# Side-chain swaps in a nanobody against a DinB-like protein

The target was a DinB-like domain-containing protein from Paenibacillaceae, and the sequence used may represent just one domain. Its site combined helices bearing histidines and aromatic residues with neighbouring loops. The binder was a 125-residue nanobody, numbered sequentially rather than by an antibody scheme. All structures and binding changes were computed, not measured.

Target sequence: MEYGMVNVLDRHLEPVLVMLEQLVEVCPEDIWLDRRRNYWKHVLHAITGIAFWMRQQDETFQLPDFGNGISPDFEDESTASPTMAEVTGYIRQMKDKAVGFLKQLDDSGLLAASAVYPPMTQADVVIMQIRHIQHHIGYCNHILSESGHHTVLWQG

Starting nanobody: QVQLQESGGGLVQAGGSLRLSCAASGHTDGISSVGWFRQAPGKEREFVGAILWRDDDTSYADSVKDRFTISRDNAKNTVYLEMNNLKPEDTAVYYCAADEFAAVPSEYSFMYEYWGQGTQVTVSS

The starting nanobody met the site mainly through its CDR3 loop, with additional contacts from CDR2 and the framework. Each trial altered the best design so far and was compared with it.

## Trial 1: tyrosine 108 to methionine, phenylalanine 110 to threonine

These CDR3 swaps produced a large predicted impairment of binding. Tyr108 had rested against target Phe52 and Phe61. Phe110 had contacted target Thr48, Phe61, Leu63, Pro72 and Asp73, with its backbone hydrogen-bonded to Asp73. The variant could not be placed reliably, possibly because it had lost aromatic rings from a largely hydrophobic patch.

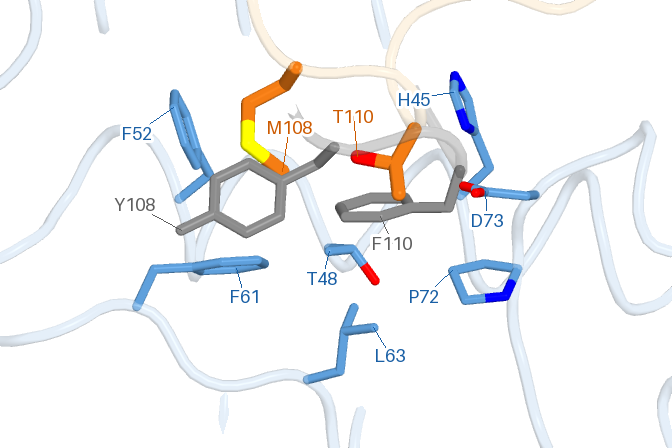
Phenylalanine 110 to threonine and tyrosine 108 to methionine near target Phe52, Phe61 and Leu63, with old side chains gray, new ones orange and target residues blue. Throughout, dashed lines are the polar contacts of just the one model drawn; the text counts only contacts that most of the models share.

## Trial 2: tyrosine 108 to valine, tyrosine 112 to phenylalanine

Predicted binding after these CDR3 swaps was much weaker, and no dependable complex emerged. Valine probably lacked the reach of Tyr108 toward target Phe52 and Phe61. Tyr112 had only grazed target Phe74, but the loss of its hydroxyl could also have contributed.

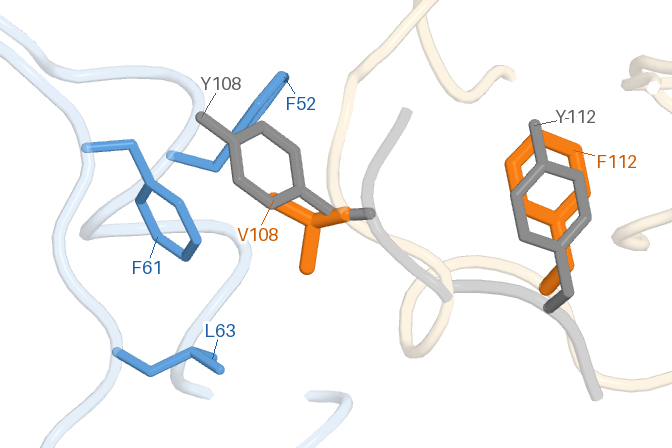
Tyrosine 108 to valine and tyrosine 112 to phenylalanine, with target Phe52, Phe61 and Leu63.

## Trial 3: alanine 103 to proline, phenylalanine 110 to tryptophan

This CDR3 pair was expected to leave binding about as it was. Pro103 settled against target Trp53, Tyr117, Met120 and Met128, where alanine had made little contact. Trp110 gained target His45 and Phe52 but gave up Pro72 and Asp73. Binder Leu52, Asp57 and Pro105 stopped packing against target Tyr117, so gains and losses may have cancelled. Neither swap was kept.

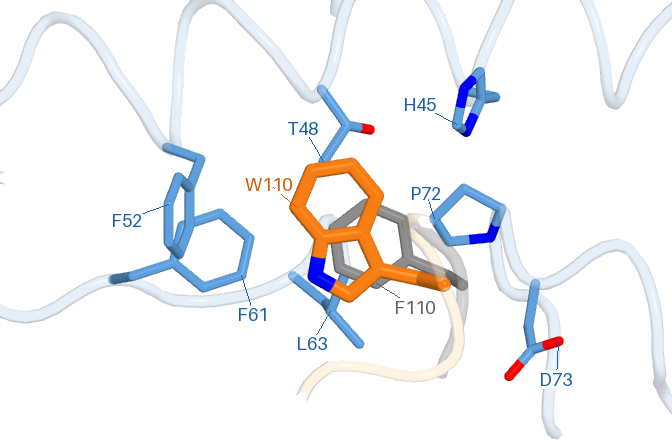
Phenylalanine 110 to tryptophan among target His45, Thr48, Phe52, Phe61 and Leu63.

## Trial 4: methionine 111 to glycine

In the model, this CDR3 swap rendered the binder far less sticky toward the target. Met111 had lain against target Phe52, and the variant had no trustworthy binding position. Glycine removed that hydrophobic side chain and may also have loosened the loop.

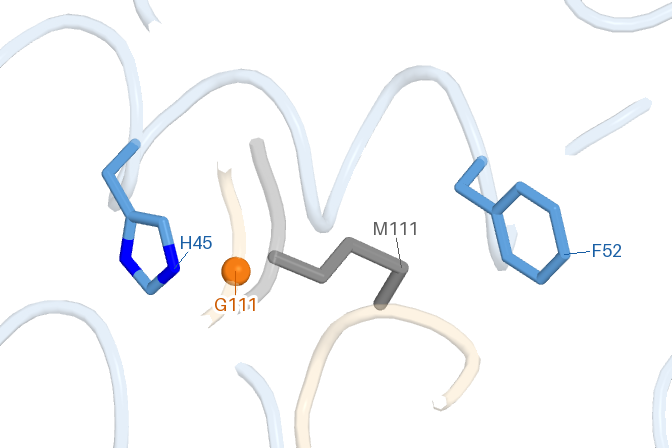
Methionine 111 to glycine beside target His45 and Phe52.

## Trial 5: aspartate 57 to histidine, glutamate 113 to glycine

The predicted consequence of these swaps was a severe impairment of binding. Asp57 in CDR2 had touched and hydrogen-bonded to target Tyr117, while Glu113 in CDR3 had leaned on target Phe74. The variant's placement was too uncertain to show which change mattered.

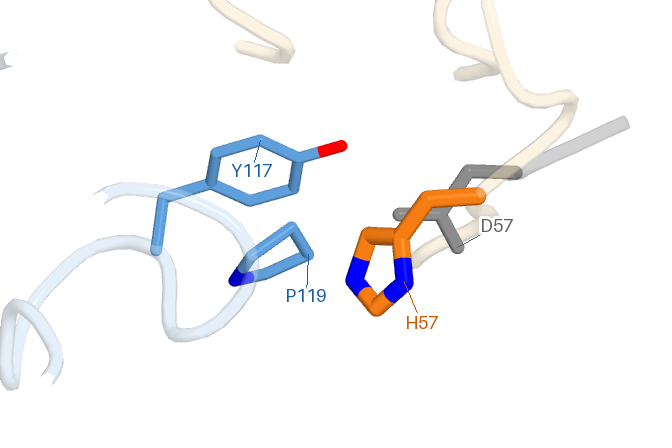
Aspartate 57 to histidine near target Tyr117 and Pro119.

## Trial 6: aspartate 57 to glutamine, phenylalanine 110 to tyrosine

Computed binding after these swaps was weaker. Gln57 stayed against target Tyr117 but lost the hydrogen bond. Tyr110 added a backbone hydrogen bond to target His45 but lost contact with Thr48. The missing bond or a hydroxyl in hydrophobic surroundings could have been responsible.

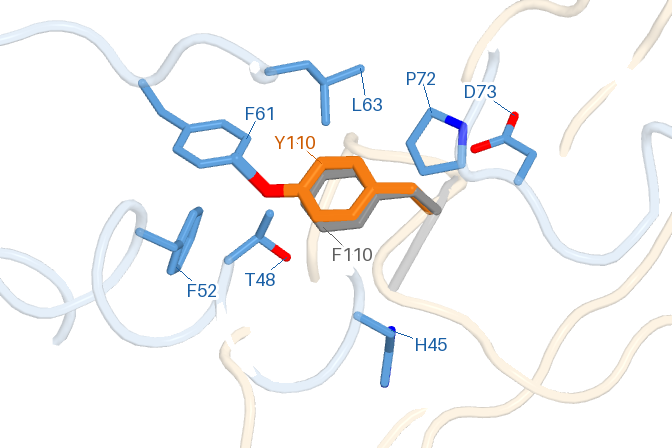
Phenylalanine 110 to tyrosine with target His45, Thr48, Phe61, Leu63 and Asp73.

## Trial 7: phenylalanine 101 to glutamine, alanine 102 to phenylalanine

These CDR3 swaps were expected to leave binding essentially unchanged. Phe101 had lain against target His132 and His135; glutamine kept the former contact and hydrogen-bonded to the latter. Ala102 had only brushed the target, whereas Phe102 reached its His45, Gly49, Phe52, Trp53 and His132. The added contact brought no net predicted gain, and the starting design was retained.

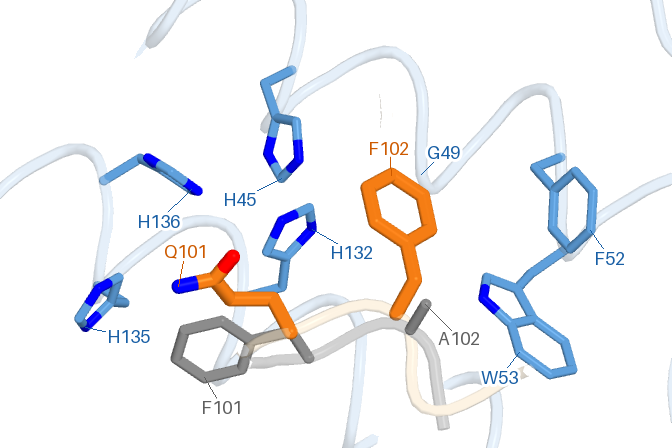
Phenylalanine 101 to glutamine and alanine 102 to phenylalanine, with target Phe52, Trp53, His132 and His135.

## Trial 8: valine 104 to tyrosine, phenylalanine 110 to tryptophan

This CDR3 pair rendered the binder stickier toward the target in the model. Tyr104 kept valine's contacts with target Trp53 and Tyr117 and extended to Phe52. Trp110 also reached Phe52 while retaining Thr48, Phe61 and Leu63, and its backbone hydrogen-bonded to target His45 as well as Asp73.

The larger rings plausibly covered the hydrophobic surface better, although binder Leu52 and Asp57 no longer packed against target Tyr117. Both swaps were carried forward in the best design so far.

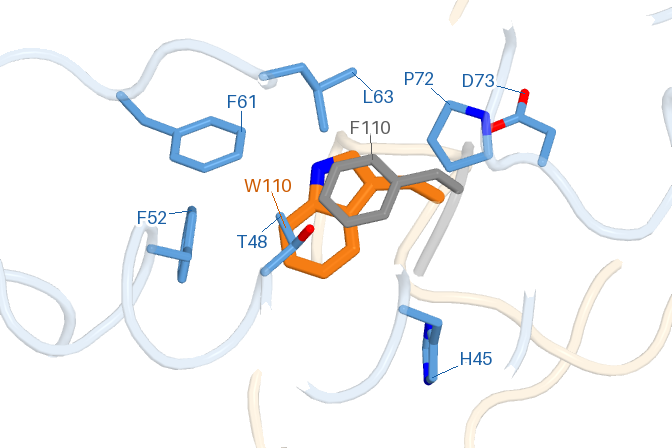
Phenylalanine 110 to tryptophan with target His45, Thr48, Phe52, Phe61, Leu63 and Asp73.

## Trial 9: tryptophan 110 to threonine

A large predicted impairment of binding followed this swap, and the variant could not be positioned with confidence. Threonine was probably too small and polar to replace tryptophan against target Thr48, Phe52, Phe61 and Leu63. Unlike trial 1, this trial tied the loss to position 110 alone.

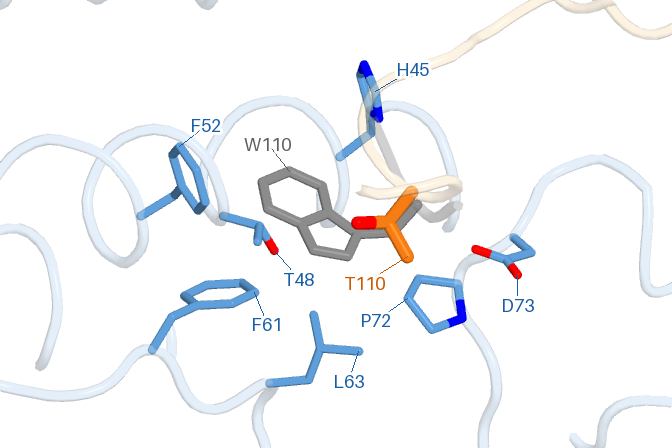
Tryptophan 110 to threonine near target Thr48, Phe52, Phe61 and Leu63.

## Trial 10: tyrosine 112 to asparagine

Predicted binding after this swap was far weaker. Both side chains only skimmed target Phe74, so direct contact did not explain the result. The binder shifted, however: its Pro105 left target Tyr117, and Trp110 lost its backbone bond to target Asp73. Tyr112 may have supported the shape of CDR3.

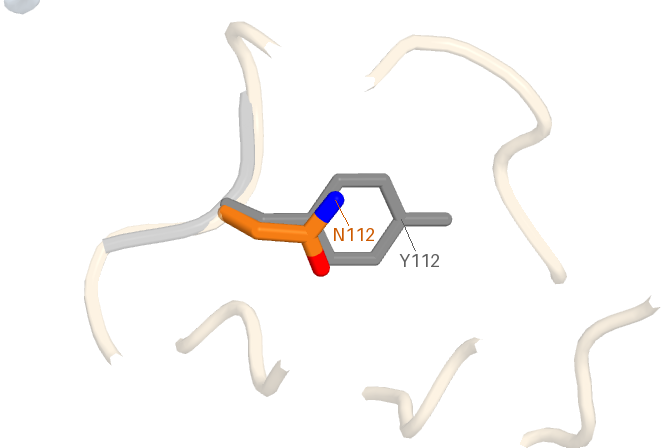
Tyrosine 112 to asparagine, with no target residue near enough to be drawn.

## Trial 11: alanine 103 to proline, glutamate 113 to phenylalanine

These swaps were expected to improve binding. Pro103 turned glancing contacts with target Tyr117 and Met120 into firmer ones and added Trp53. Glu113 had touched target Phe74 and Tyr139 and hydrogen-bonded to the latter. Phe113 instead lay among target Lys41, His42, His45 and His136, where a flat ring could suit the histidines and the lysine's aliphatic chain.

Binder Trp110 gained packing against target His45 and Gly49, and Met111 gained Trp53. Binder Asp57 and Pro105 lost interactions with target Tyr117, and Tyr104 left Phe52. Both swaps were carried forward, their separate shares unresolved.

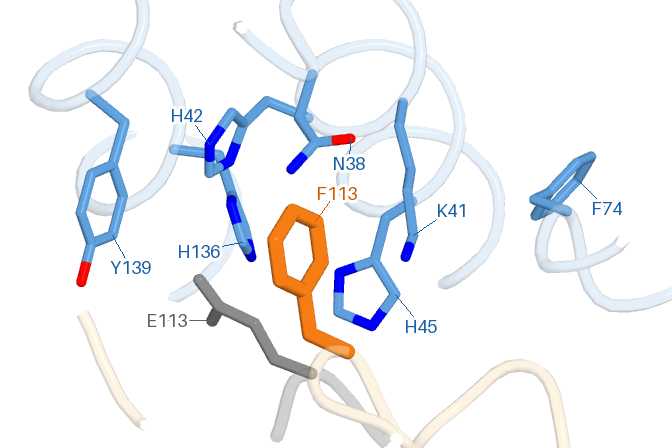
Glutamate 113 to phenylalanine with target Lys41, His42, His45, Phe74, His136 and Tyr139.

## Trial 12: phenylalanine 101 to tryptophan, tyrosine 104 to arginine

These swaps rendered the modelled binder much less sticky toward the target. Trp101 kept target His132 but exchanged His135 for Trp53 and Met128. Arg104 retained target Tyr117 but lost Trp53. Binder Trp110, Met111 and Phe113 also each lost contact with part of the site, though Phe113 gained target Tyr139. Extra bulk at 101 or charge in place of a ring at 104 may have disturbed the fit.

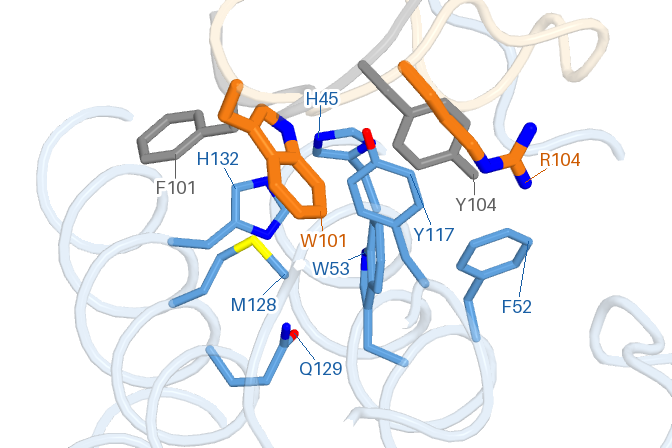
Phenylalanine 101 to tryptophan and tyrosine 104 to arginine, with target Trp53, Tyr117, Met128 and His132.

## Trial 13: aspartate 99 to alanine

Predicted binding was enhanced by this swap at the base of CDR3. Neither side chain contacted the target consistently, but neighbouring binder Glu100 came to rest against target His135. The effect was probably indirect, perhaps because removing a charge let the loop settle differently. Ala99 joined the best design so far.

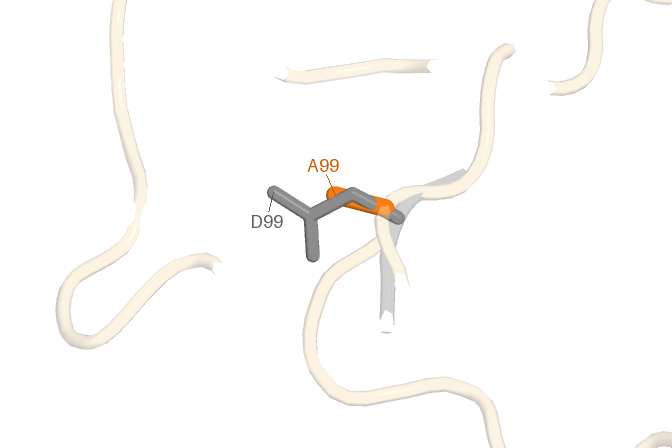
Aspartate 99 to alanine, with no target residue close enough to appear.

## Trial 14: phenylalanine 113 to leucine

Computed binding after this swap was weaker. Leucine kept target His45 and His136 and added Phe74, but lost Lys41 and His42, including the backbone hydrogen bond that Phe113 by then made to Lys41. Binder Ser109 and Trp110 gained hydrogen bonds to target Asp73, apparently without compensating. Hydrophobicity alone seemed insufficient at this position.

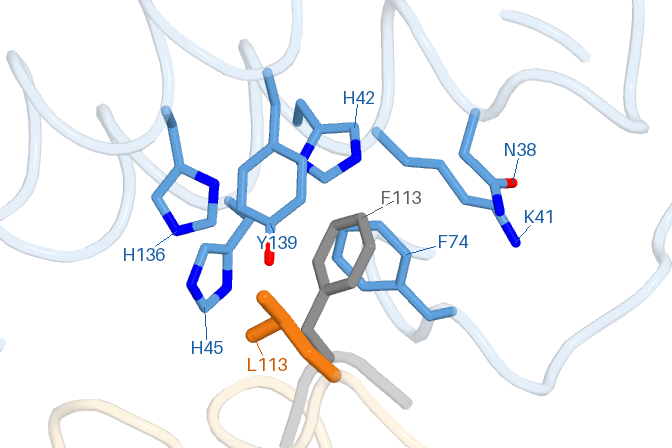
Phenylalanine 113 to leucine with target Lys41, His42, His45, Phe74 and His136.

## Trial 15: phenylalanine 113 to serine

This swap was expected to weaken binding greatly. Serine lost target Lys41, His42, His45 and His136 and touched only Phe74. New hydrogen bonds, from binder Arg45 to the backbone of target Glu75 and from Ser109 to target Asp73, did not make up the loss. The order of phenylalanine, leucine and serine suggested that filling this pocket mattered.

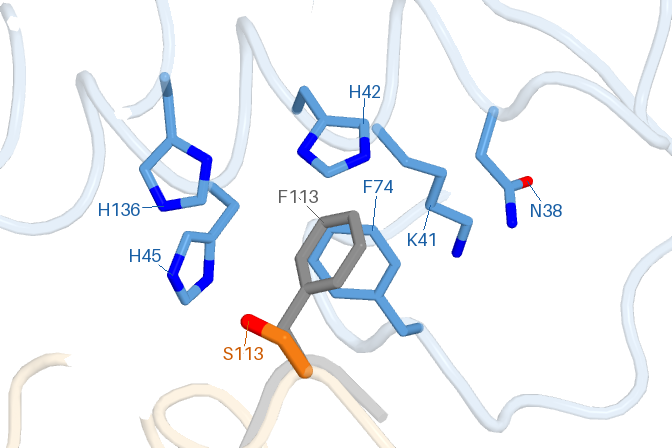
Phenylalanine 113 to serine with target Lys41, His42, His45, Phe74 and His136.

## Trial 16: tyrosine 104 to valine

Restoring valine rendered the binder far less sticky toward the target in the model. Tyrosine had bridged target Trp53 and Tyr117, whereas valine reached only Tyr117. Valine had touched both in the starting design, so the need for the larger side chain may have depended on the altered loop.

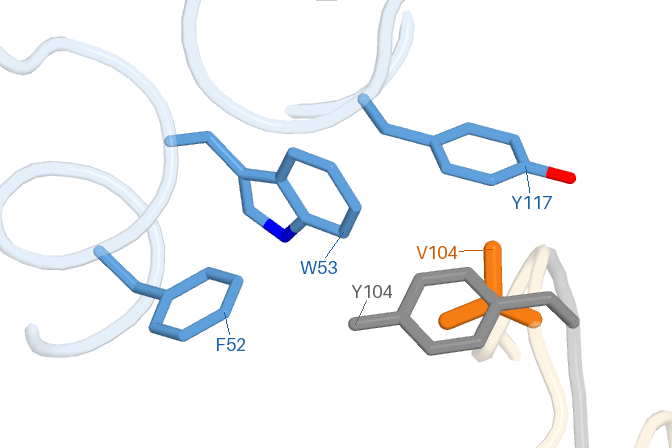
Tyrosine 104 to valine with target Phe52, Trp53 and Tyr117.

## Final design and target preferences

The best design overall came from trial 13 and carried Ala99, Pro103, Tyr104, Trp110 and Phe113. Its predicted binding was far stronger than that of the starting nanobody, and its interface was modelled with confidence.

Final nanobody: QVQLQESGGGLVQAGGSLRLSCAASGHTDGISSVGWFRQAPGKEREFVGAILWRDDDTSYADSVKDRFTISRDNAKNTVYLEMNNLKPEDTAVYYCAAAEFAPYPSEYSWMYFYWGQGTQVTVSS

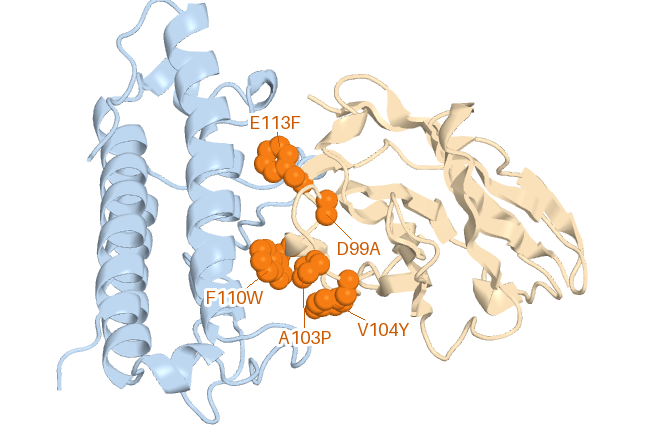
The whole final complex, with the target pale blue, the binder pale orange and side chains that differ from the start as orange spheres.

The predictions favored aromatic CDR3 side chains in three places: tryptophan at 110 against target Thr48, Phe52, Phe61 and Leu63; tyrosine at 104 across target Trp53 and Tyr117; and phenylalanine at 113 among target Lys41, His42, His45 and His136. They also favored methionine at 111 against target Phe52 and Trp53, with tyrosine at 112 and alanine at 99 apparently acting indirectly.

Pro103 and Tyr108 added hydrophobic contact, but their positions were only changed alongside others. Polar contacts untested by swaps included a salt bridge from binder Arg45 to target Asp73 and hydrogen bonds from binder Glu100 and Tyr114 to target Tyr139.

The predictions disfavored smaller side chains at 104 and 110 through 113, and extra hydrogen bonds elsewhere did not make up for a poorly filled pocket.